# Varying a nanobody against a bacterial ferredoxin

This site on a bacterial ferredoxin, a small iron–sulfur electron carrier, poses a mixed chemical problem. Acidic side chains and backbone polar groups lie among proline, valine and leucine residues, spread over loops and short helices. A binder has to cover the nonpolar surface while compensating any polar groups that it takes away from water.

Target sequence: MTYVVTDSCVKCKYTDCVEVCPVDCFHEGEMMVVIDPEKCIDCGVCEAECPVGAIKPEAEELIKWIELGQEFSKKWPQILHKKAPLPQADLYKDKTNKFEKYCISK

Starting nanobody: EVQLVESGGGVVQPGRSLRLSCAASGFSLSDNIMHWVRQAPGKGLEWIGNIITPDNINYNPSLKSLVTISRDDSTNTLYLQMNSLRAEDTAIYYCARRGRREDPRGSETYWGKGTLVTVSS

This is the structural model for those sequences.
């Protein structure tokens, strides 16, 4: 059981969620953060901290996001503390399909 | 030097209450996010709750009616009050400090050694 970071984080990267994780399971790319599902203990404290609602509990329709989080946690460096949001976070916070549009790989 | 020492564990009968303590040194509880987490035999870690400020205390929804987290800033001690204990509450109980970005030893979360609670008749 895990939580997962979804599309709403892309191009925003507010990182409020990172500050509250008791097991340090967040990893960061250039445009979003992800949760390592192997480390996550299903506590849910991060969900309420995200200003754009990007963090959701595990669900069947989110399996692709969980798999991406597992893959990217192996490639992306760990993030332990909140950082400033990306420069145009407020412009992108209500946009959708950002992962596919911006071809996230870094 | 940062240290967290849990205490108050032991063998208790079902239905009883128990208060655990976590004595902190090397930092102030009032400046840190503190967590309680437990691990039952053969199980993974289960988050119990945290205290961010006295007005911002959060609980695992499945445990919310059974536990209370508090702290005493004058003694730098964190508490976990547990009520109506059940056999399934048998676990090692840990307190954990969220690491600070100013910490030269790294910013990862620090864990105590834990205290064992056994609920058994």
């Amino acid at each position: 059981m895990t939580y997962v970071v979804t599309d709403s984080c892309v191009k925003c990267k507010y990182t409020d969620c990172v500050e509250v994780c008791p097991v340090d399971c967040f990893h960061e790319g250039e445009m979003m953060v992800v949760i390592d599902p192997e480390k996550c203990i299903d506590c849910g404290v991060c969900e309420a901290e995200c200003p754009v609602g990007a963090i959701k509990p595990e669900a069947e329709e989110l399996i692709k996001w969980i798999e991406l989080g597992q893959e990217f946690s192996k490639k992306w460096p760990q993030i332990l503390h909140k950082k400033a949001p990306l420069p145009q976070a407020d412009l992108y916070k209500d946009k959708t399909n950002k992962f596919e549009k911006y071809c996230i790989s870094k | 030097e940062v240290q967290l020492v849990e205490s108050g564990g032991g063998v208790v009968q079902p239905g009883r209450s128990l208060r655990l303590s976590c004595a902190a040194s090397g930092f102030s509880l009032s400046d840190n996010i503190m967590h309680w987490v437990r691990q039952a035999p053969g199980k993974g870690l289960e988050w119990i709750g945290n205290i961010i400020t006295p007005d911002n205390i959060n609980y695992n929804p499945s445990l919310k009616s059974l536990v209370t987290i508090s702290r005493d800033d004058s003694t730098n001690t964190l508490y976990l009050q547990m009520n109506s204990l059940r056999a399934e509450d048998t676990a090692i109980y840990y307190c954990a400090r969220r690491g600070r970005r100013e910490d030269p030893r790294g910013s990862e979360t620090y864990w105590g050694k834990g205290t064992l609670v056994t609920v058994s008749s």

All structures and binding effects here are computed, not measured. Residues are numbered sequentially along each chain, not by an antibody scheme. Every mutation is in the binder, and each mutant is compared with the parent sequence, meaning the best design so far.

## H35L/S107W

Predicted affinity for the target falls sharply after H35L/S107W. In the parent sequence, His35 of CDR1 rests against target Pro22, and Ser107 of CDR3 lies against target Leu80 and His81. The mutant cannot be placed reliably on the target, and this pair alone does not show which mutation is responsible.

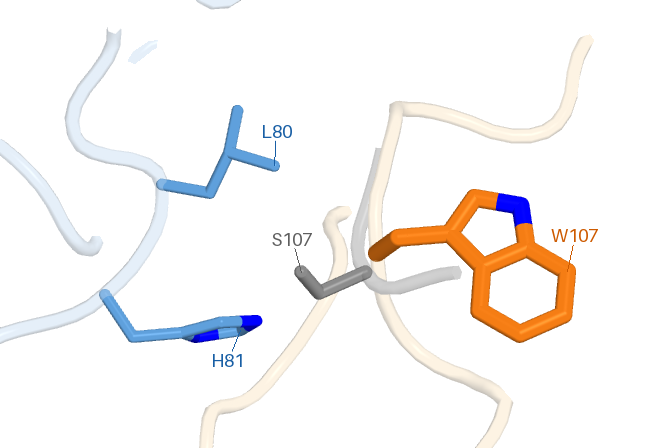
S107W is laid onto the parent pose near target Leu80 and His81, with the old side chain gray, the new one orange and target residues blue. The close-ups each come from a single predicted structure, whose polar contacts are dashed; the discussion ignores those that don't recur across predictions.

## R100G/T109P

If the binder acquires R100G/T109P, both in CDR3, the complex is expected to be far less stable. Arg100 only grazes target His81, whereas Thr109 hydrogen-bonds to target Asp24 through both backbone and side chain. Proline has neither an amide hydrogen nor a hydroxyl, which could explain why no convincing pose emerges, although the glycine may contribute.

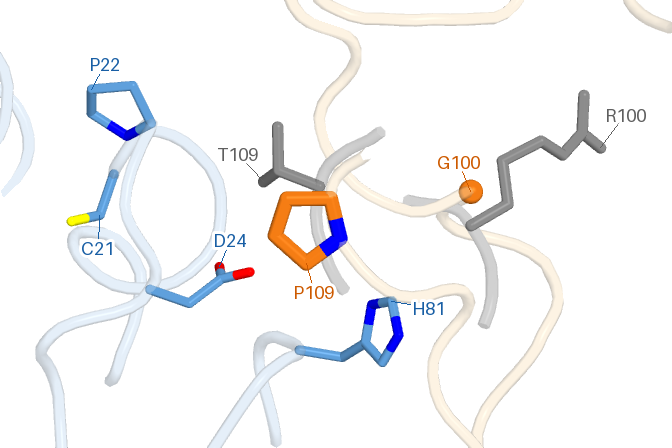
R100G/T109P is shown with target Cys21, Pro22, Asp24 and His81.

## H35M

H35M is predicted to make the nanobody bind much worse. A flexible thioether replaces the ring that meets target Pro22, and the binding mode becomes uncertain. The flat shape or the polarity of histidine may matter here.

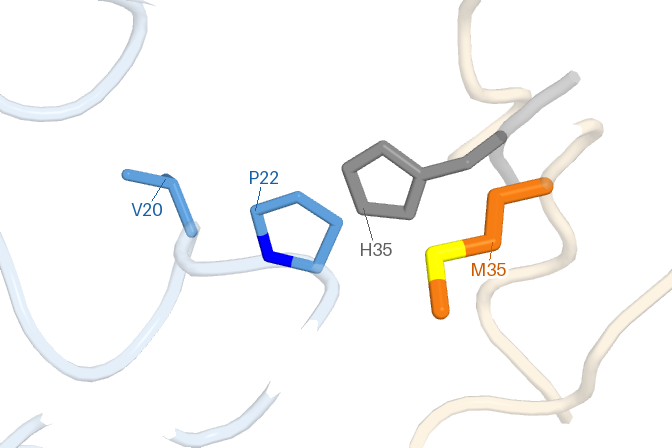
H35M is shown beside target Val20 and Pro22.

## I33W

For I33W, the computed verdict is a large loss. Ile33 of CDR1 only brushes target Glu19 and Val20, yet tryptophan yields no dependable complex. A light contact need not mean that there is room for a large ring.

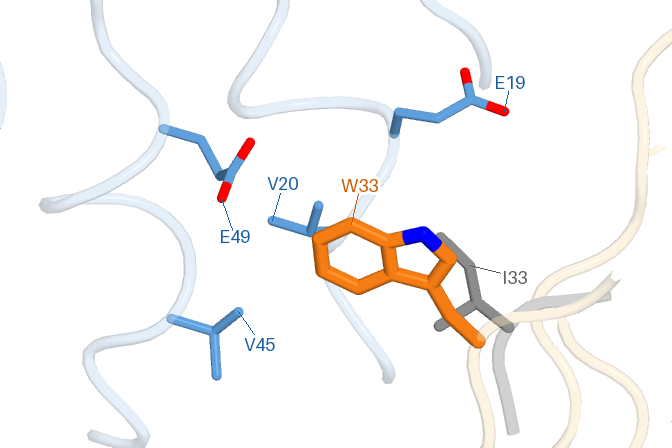
I33W is shown with target Glu19, Val20, Val45 and Glu49.

## R98Y

Modelled affinity is greatly reduced after R98Y. Arg98 of CDR3 forms a salt bridge with target Asp24, lies along target Glu19, and hydrogen-bonds to the target backbone at Val18, Glu19 and Leu80. The mutant has no well-defined pose, probably because neutral, rigid tyrosine cannot satisfy this cluster of acceptors.

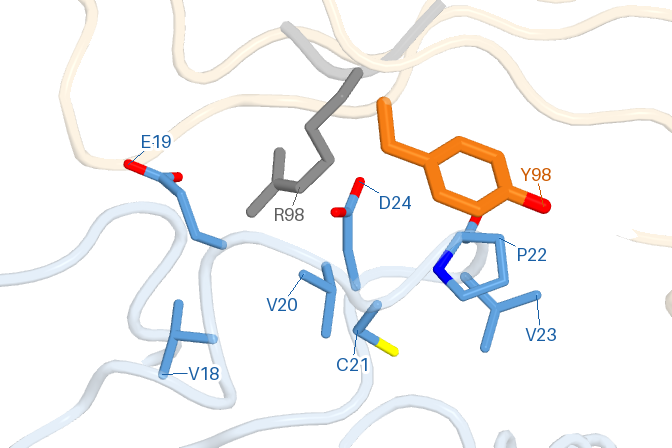
R98Y is overlaid on the parent pose beside target Val18 through Asp24.

## E108Y

With E108Y, the complex is predicted to be less stable. Glu108 of CDR3 sits against target Leu80, a reminder that charged side chains also offer packing surface. Tyrosine might seem a natural partner for leucine, but the mutant's placement is too uncertain to show why it fares worse.

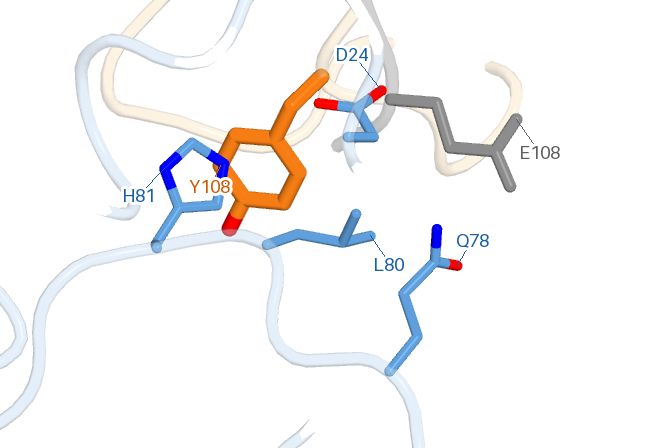
E108Y is overlaid on the parent pose with target Asp24, Gln78, Leu80 and His81.

## R100N/S107L

R100N/S107L weakens predicted binding. It replaces the arginine at the edge of target His81 and enlarges the serine lying against target Leu80 and His81, leaving the pose unresolved. Crowding at binder position 107 is plausible, but the effects of the two mutations cannot be separated.

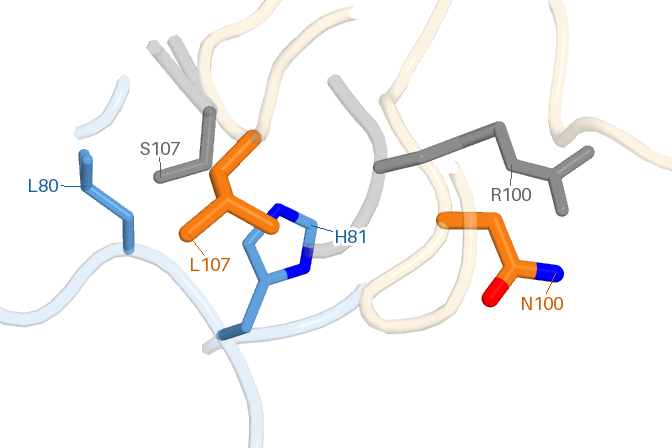
R100N/S107L is shown with target Leu80 and His81.

## R101F

The computed verdict on R101F is roughly neutral. Arg101 of CDR3 forms a salt bridge with target Glu19, leans on target His81 and hydrogen-bonds to the backbone of target Lys82. Phenylalanine gives these up but retains the position's backbone hydrogen bond to target His81.

Elsewhere, binder Ile33 now meets target Val20, and binder Arg98 packs against target Leu80. Either these gains offset the losses, or the arginine side chain at 101 is worth less than its contacts suggest. The mutation is not carried forward.

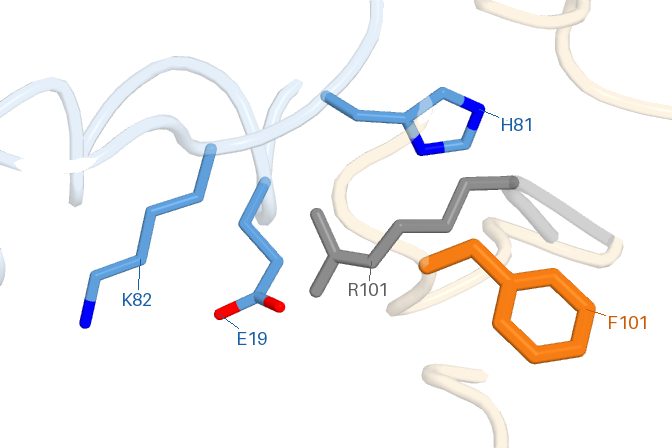
R101F is shown with target Glu19, His81 and Lys82.

## H35Y/G99L

Predicted affinity drops after H35Y/G99L. A larger ring replaces the histidine against target Pro22, and a side chain is added to Gly99 of CDR3, whose backbone hydrogen-bonds to target His81. Either could disturb the fit, and there is no trustworthy pose to distinguish them.

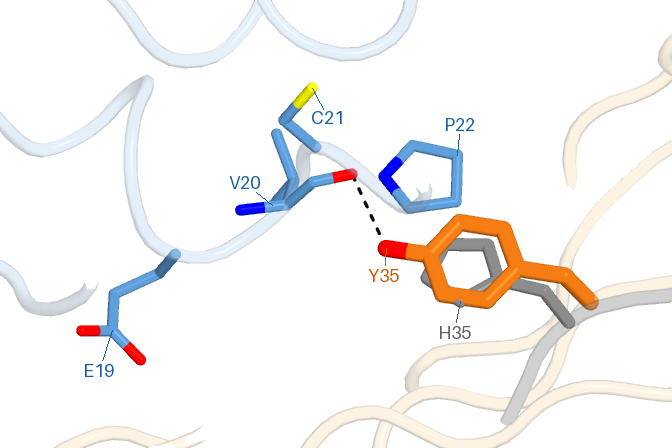
H35Y is shown with target Glu19, Val20, Cys21 and Pro22.

## I33R/R100T

A binder carrying I33R/R100T is expected to form a much less stable complex. Both original side chains make only glancing contact, Ile33 with target Glu19 and Val20, and Arg100 with target His81. An arginine near a glutamate looks attractive, but no reliable pose supports such a pairing, and the old contacts do not explain so large a loss.

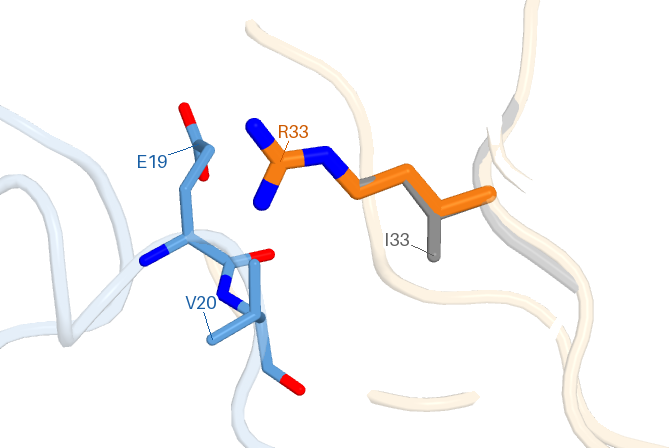
I33R is overlaid on the parent pose near target Glu19 and Val20.

## S107V

S107V is predicted to make the nanobody bind less well. Valine offers more nonpolar surface than serine to target Leu80 and His81, yet the mutant finds no clear binding mode. Together with the earlier tryptophan and leucine mutants, this suggests that binder position 107 prefers a small or polar residue.

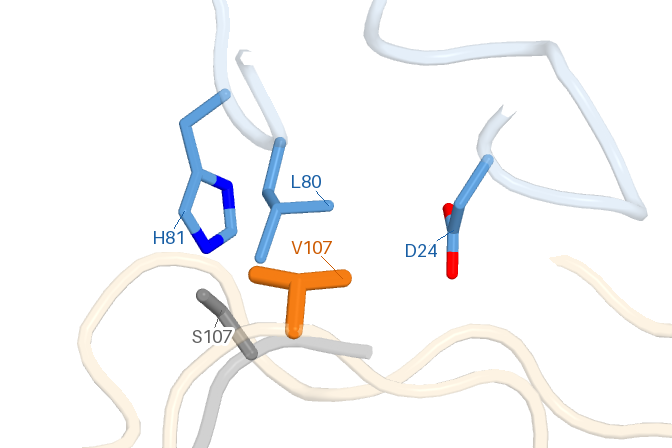
S107V is shown with target Asp24, Leu80 and His81.

## T109V

T109V registers as a computed loss. Valine has nearly the shape of threonine, but a methyl replaces the hydroxyl that hydrogen-bonds to target Asp24. Although the new contacts cannot be trusted, such a close match in shape points to the hydroxyl as the useful feature.

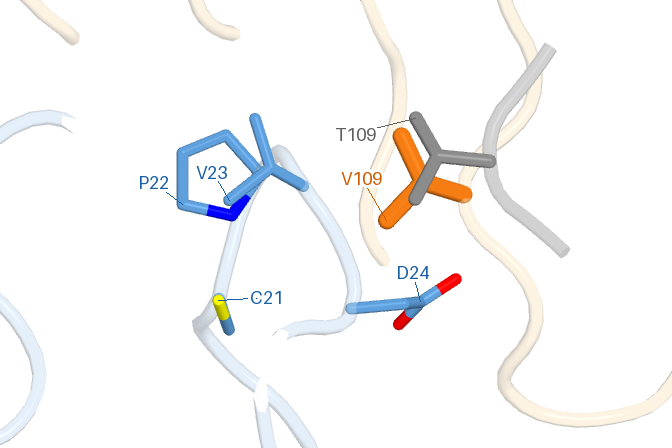
T109V is shown with target Cys21, Pro22, Val23 and Asp24.

## G99Y/R101S

Predicted affinity improves after G99Y/R101S. The mutated positions do not explain it: Tyr99 loses the glycine's backbone hydrogen bond to target His81 and makes no persistent contact, while Ser101 gives up the arginine's interactions and only skims target Glu19 and His81.

The gains lie elsewhere. Binder Ile33 packs against target Val20, and binder His35 and Thr109 hydrogen-bond to the target backbone at Val20 and Cys21, respectively. The altered CDR3 may let the nanobody seat differently, though neither mutation can take the credit alone. This mutant becomes the parent sequence.

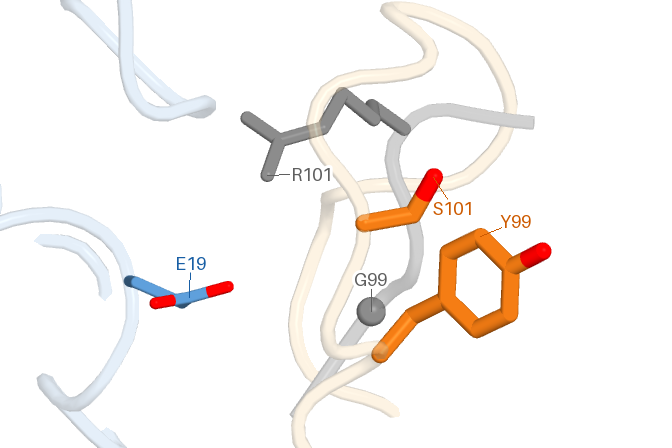
G99Y/R101S is shown near target Glu19, with the old binder laid onto the new pose.

## T109H

Adding T109H is expected to leave the complex far less stable. In the new parent sequence, Thr109 hydrogen-bonds to target Asp24 and to the backbone of target Cys21 and Pro22, while also resting on that proline. Histidine is polar too, but it gives no credible pose, perhaps because its ring cannot fit where a compact hydroxyl does.

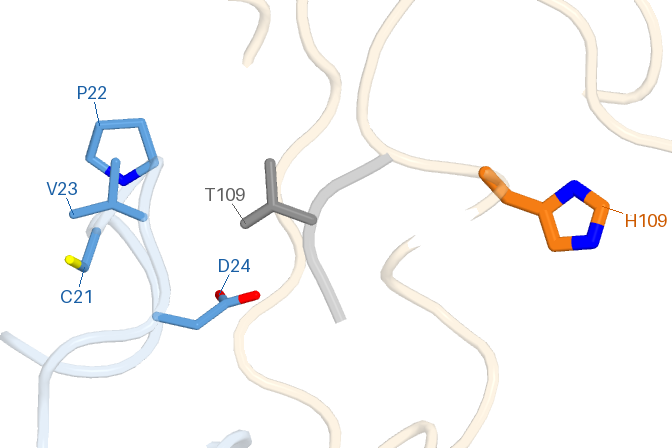
T109H is overlaid on the parent pose beside target Cys21 through Asp24.

## H35L

On its own, H35L makes modelled binding much worse. Binder His35 now hydrogen-bonds to the backbone of target Val20 as well as touching target Pro22. Leucine's side chain cannot form that bond, and the pose becomes unreliable. As with methionine, nonpolar bulk appears to be a poor substitute for the polar ring.

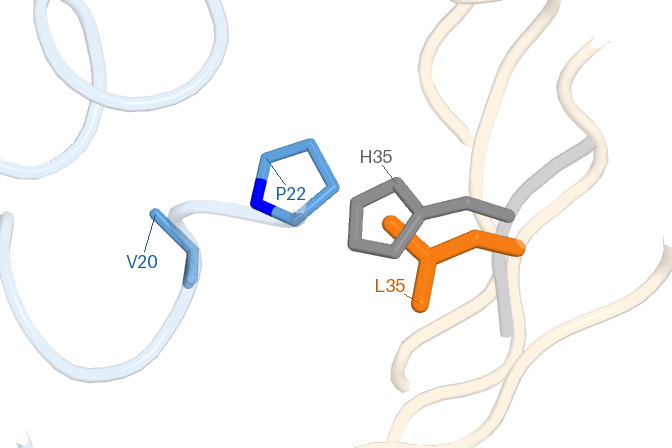
H35L is shown beside target Val20 and Pro22.

## R98K

For R98K, the computed verdict is a gain. Lysine preserves the salt bridge to target Asp24, the packing against target Glu19 and the hydrogen bond to the backbone of target Leu80. The bonds to the target backbone at Val18 and Glu19 disappear, as do those from binder His35 to target Val20 and from binder Thr109 to target Cys21.

These contacts do not account for the improvement, but the contrast with tyrosine suggests that a flexible, positively charged side chain suits this acidic spot. R98K joins the parent sequence.

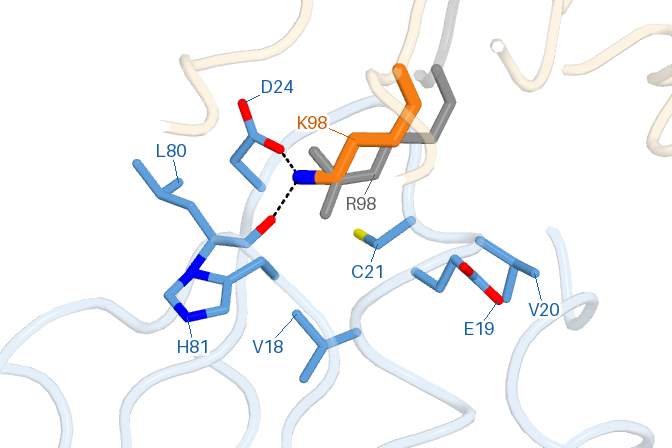
R98K is shown with target Val18, Glu19, Asp24, Leu80 and their neighbors.

## S101G

Modelled affinity rises after S101G. Where serine hardly reaches target His81, glycine forms a backbone hydrogen bond to it. Binder Tyr99 now lies against the same histidine, and binder Lys98 gains a hydrogen bond to the backbone of target Val18. Glycine's wider range of backbone angles may help the loop settle against the target. S101G is carried forward.

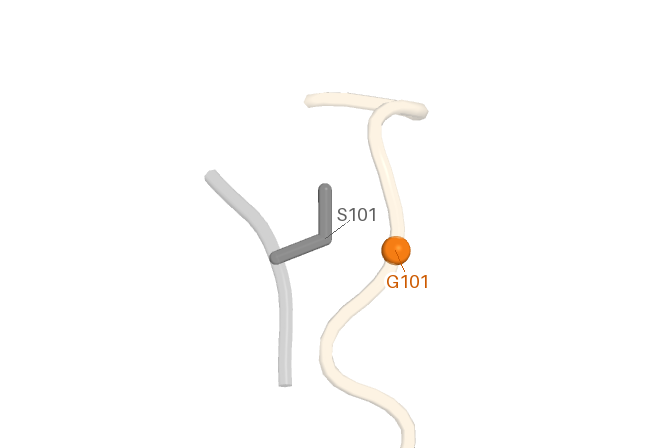
S101G is shown with no target residue close enough to be drawn.

## E108D

If the binder acquires E108D, the complex is predicted to be far less stable. Aspartate keeps the charge but is one methylene shorter, and it loses the packing against target Leu80, merely brushing target His81.

The binder also loses the contact of Tyr99 with target His81, the salt bridge that Arg100 by now makes with target Glu19, and the packing of Thr109 against target Pro22. A new backbone hydrogen bond from binder Gly101 to target Glu19 and a contact between binder Glu102 and target Lys83 do not compensate. Since tyrosine also fares poorly, this position seems to need glutamate's particular reach and shape.

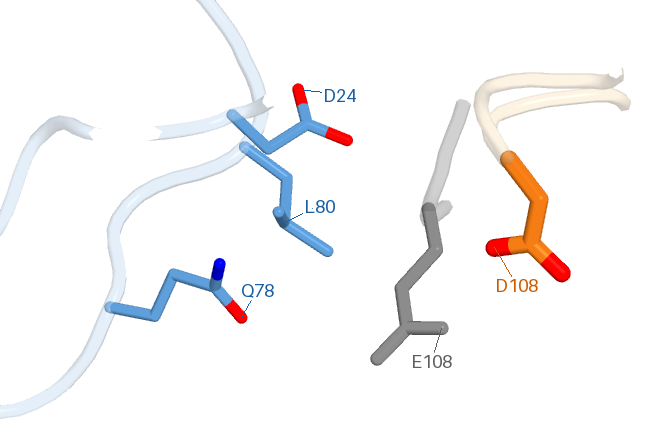
E108D is shown with target Asp24, Gln78 and Leu80.

## R105Y

R105Y is predicted to weaken binding. Arg105 of CDR3 lightly touches target Leu80 and His81, whereas tyrosine holds no lasting contact. Binder Lys98 also loses its hydrogen bond to the backbone of target Val18, so the effect may be indirect, passing through the shape of the loop.

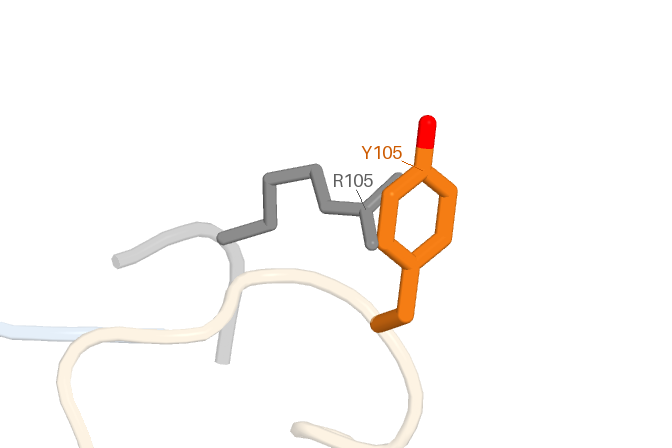
R105Y is shown with the old binder laid onto the new pose and no target residue near enough to be drawn.

## What this target wants from a binder

The best design carries R98K/G99Y/R101G and is predicted to bind far better than the starting nanobody, with a confidently modelled interface.

Final sequence: EVQLVESGGGVVQPGRSLRLSCAASGFSLSDNIMHWVRQAPGKGLEWIGNIITPDNINYNPSLKSLVTISRDDSTNTLYLQMNSLRAEDTAIYYCARKYRGEDPRGSETYWGKGTLVTVSS

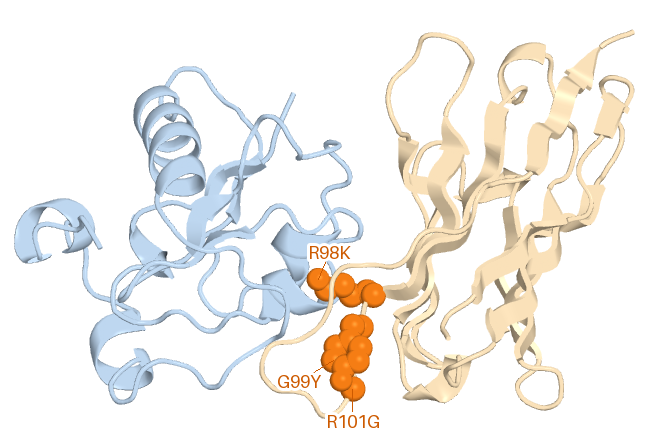
The whole complex is shown with the target pale blue, the binder pale orange and the R98K/G99Y/R101G positions as orange spheres.

The predictions favor a binder that surrounds target Asp24 with well-fitted polar partners: a positive charge at position 98, with lysine preferred to arginine, and threonine at 109, offering both its hydroxyl and its backbone. They also favor histidine at 35 against target Pro22 and glutamate at 108 against target Leu80.

Near target His81, the preferred combination is tyrosine at 99 for packing and glycine at 101 for a backbone hydrogen bond, joined by the backbone of binder Asp103. Binder Ile33 covers target Glu19 and Val20, and binder Arg100 pairs with that glutamate, although no mutant isolates the arginine's value. In the framework, Leu45 meets target Ile41 and Trp47 meets target Cys43 and Val45, contacts that remain untested by mutation.

The predictions argue against tryptophan at binder position 33, nonpolar replacements at 35, an aromatic ring at 98 or 105, and larger hydrophobic residues at 107. Even conservative mutations, such as shortening Glu108 or replacing the hydroxyl of Thr109, are expected to cost affinity on this surface.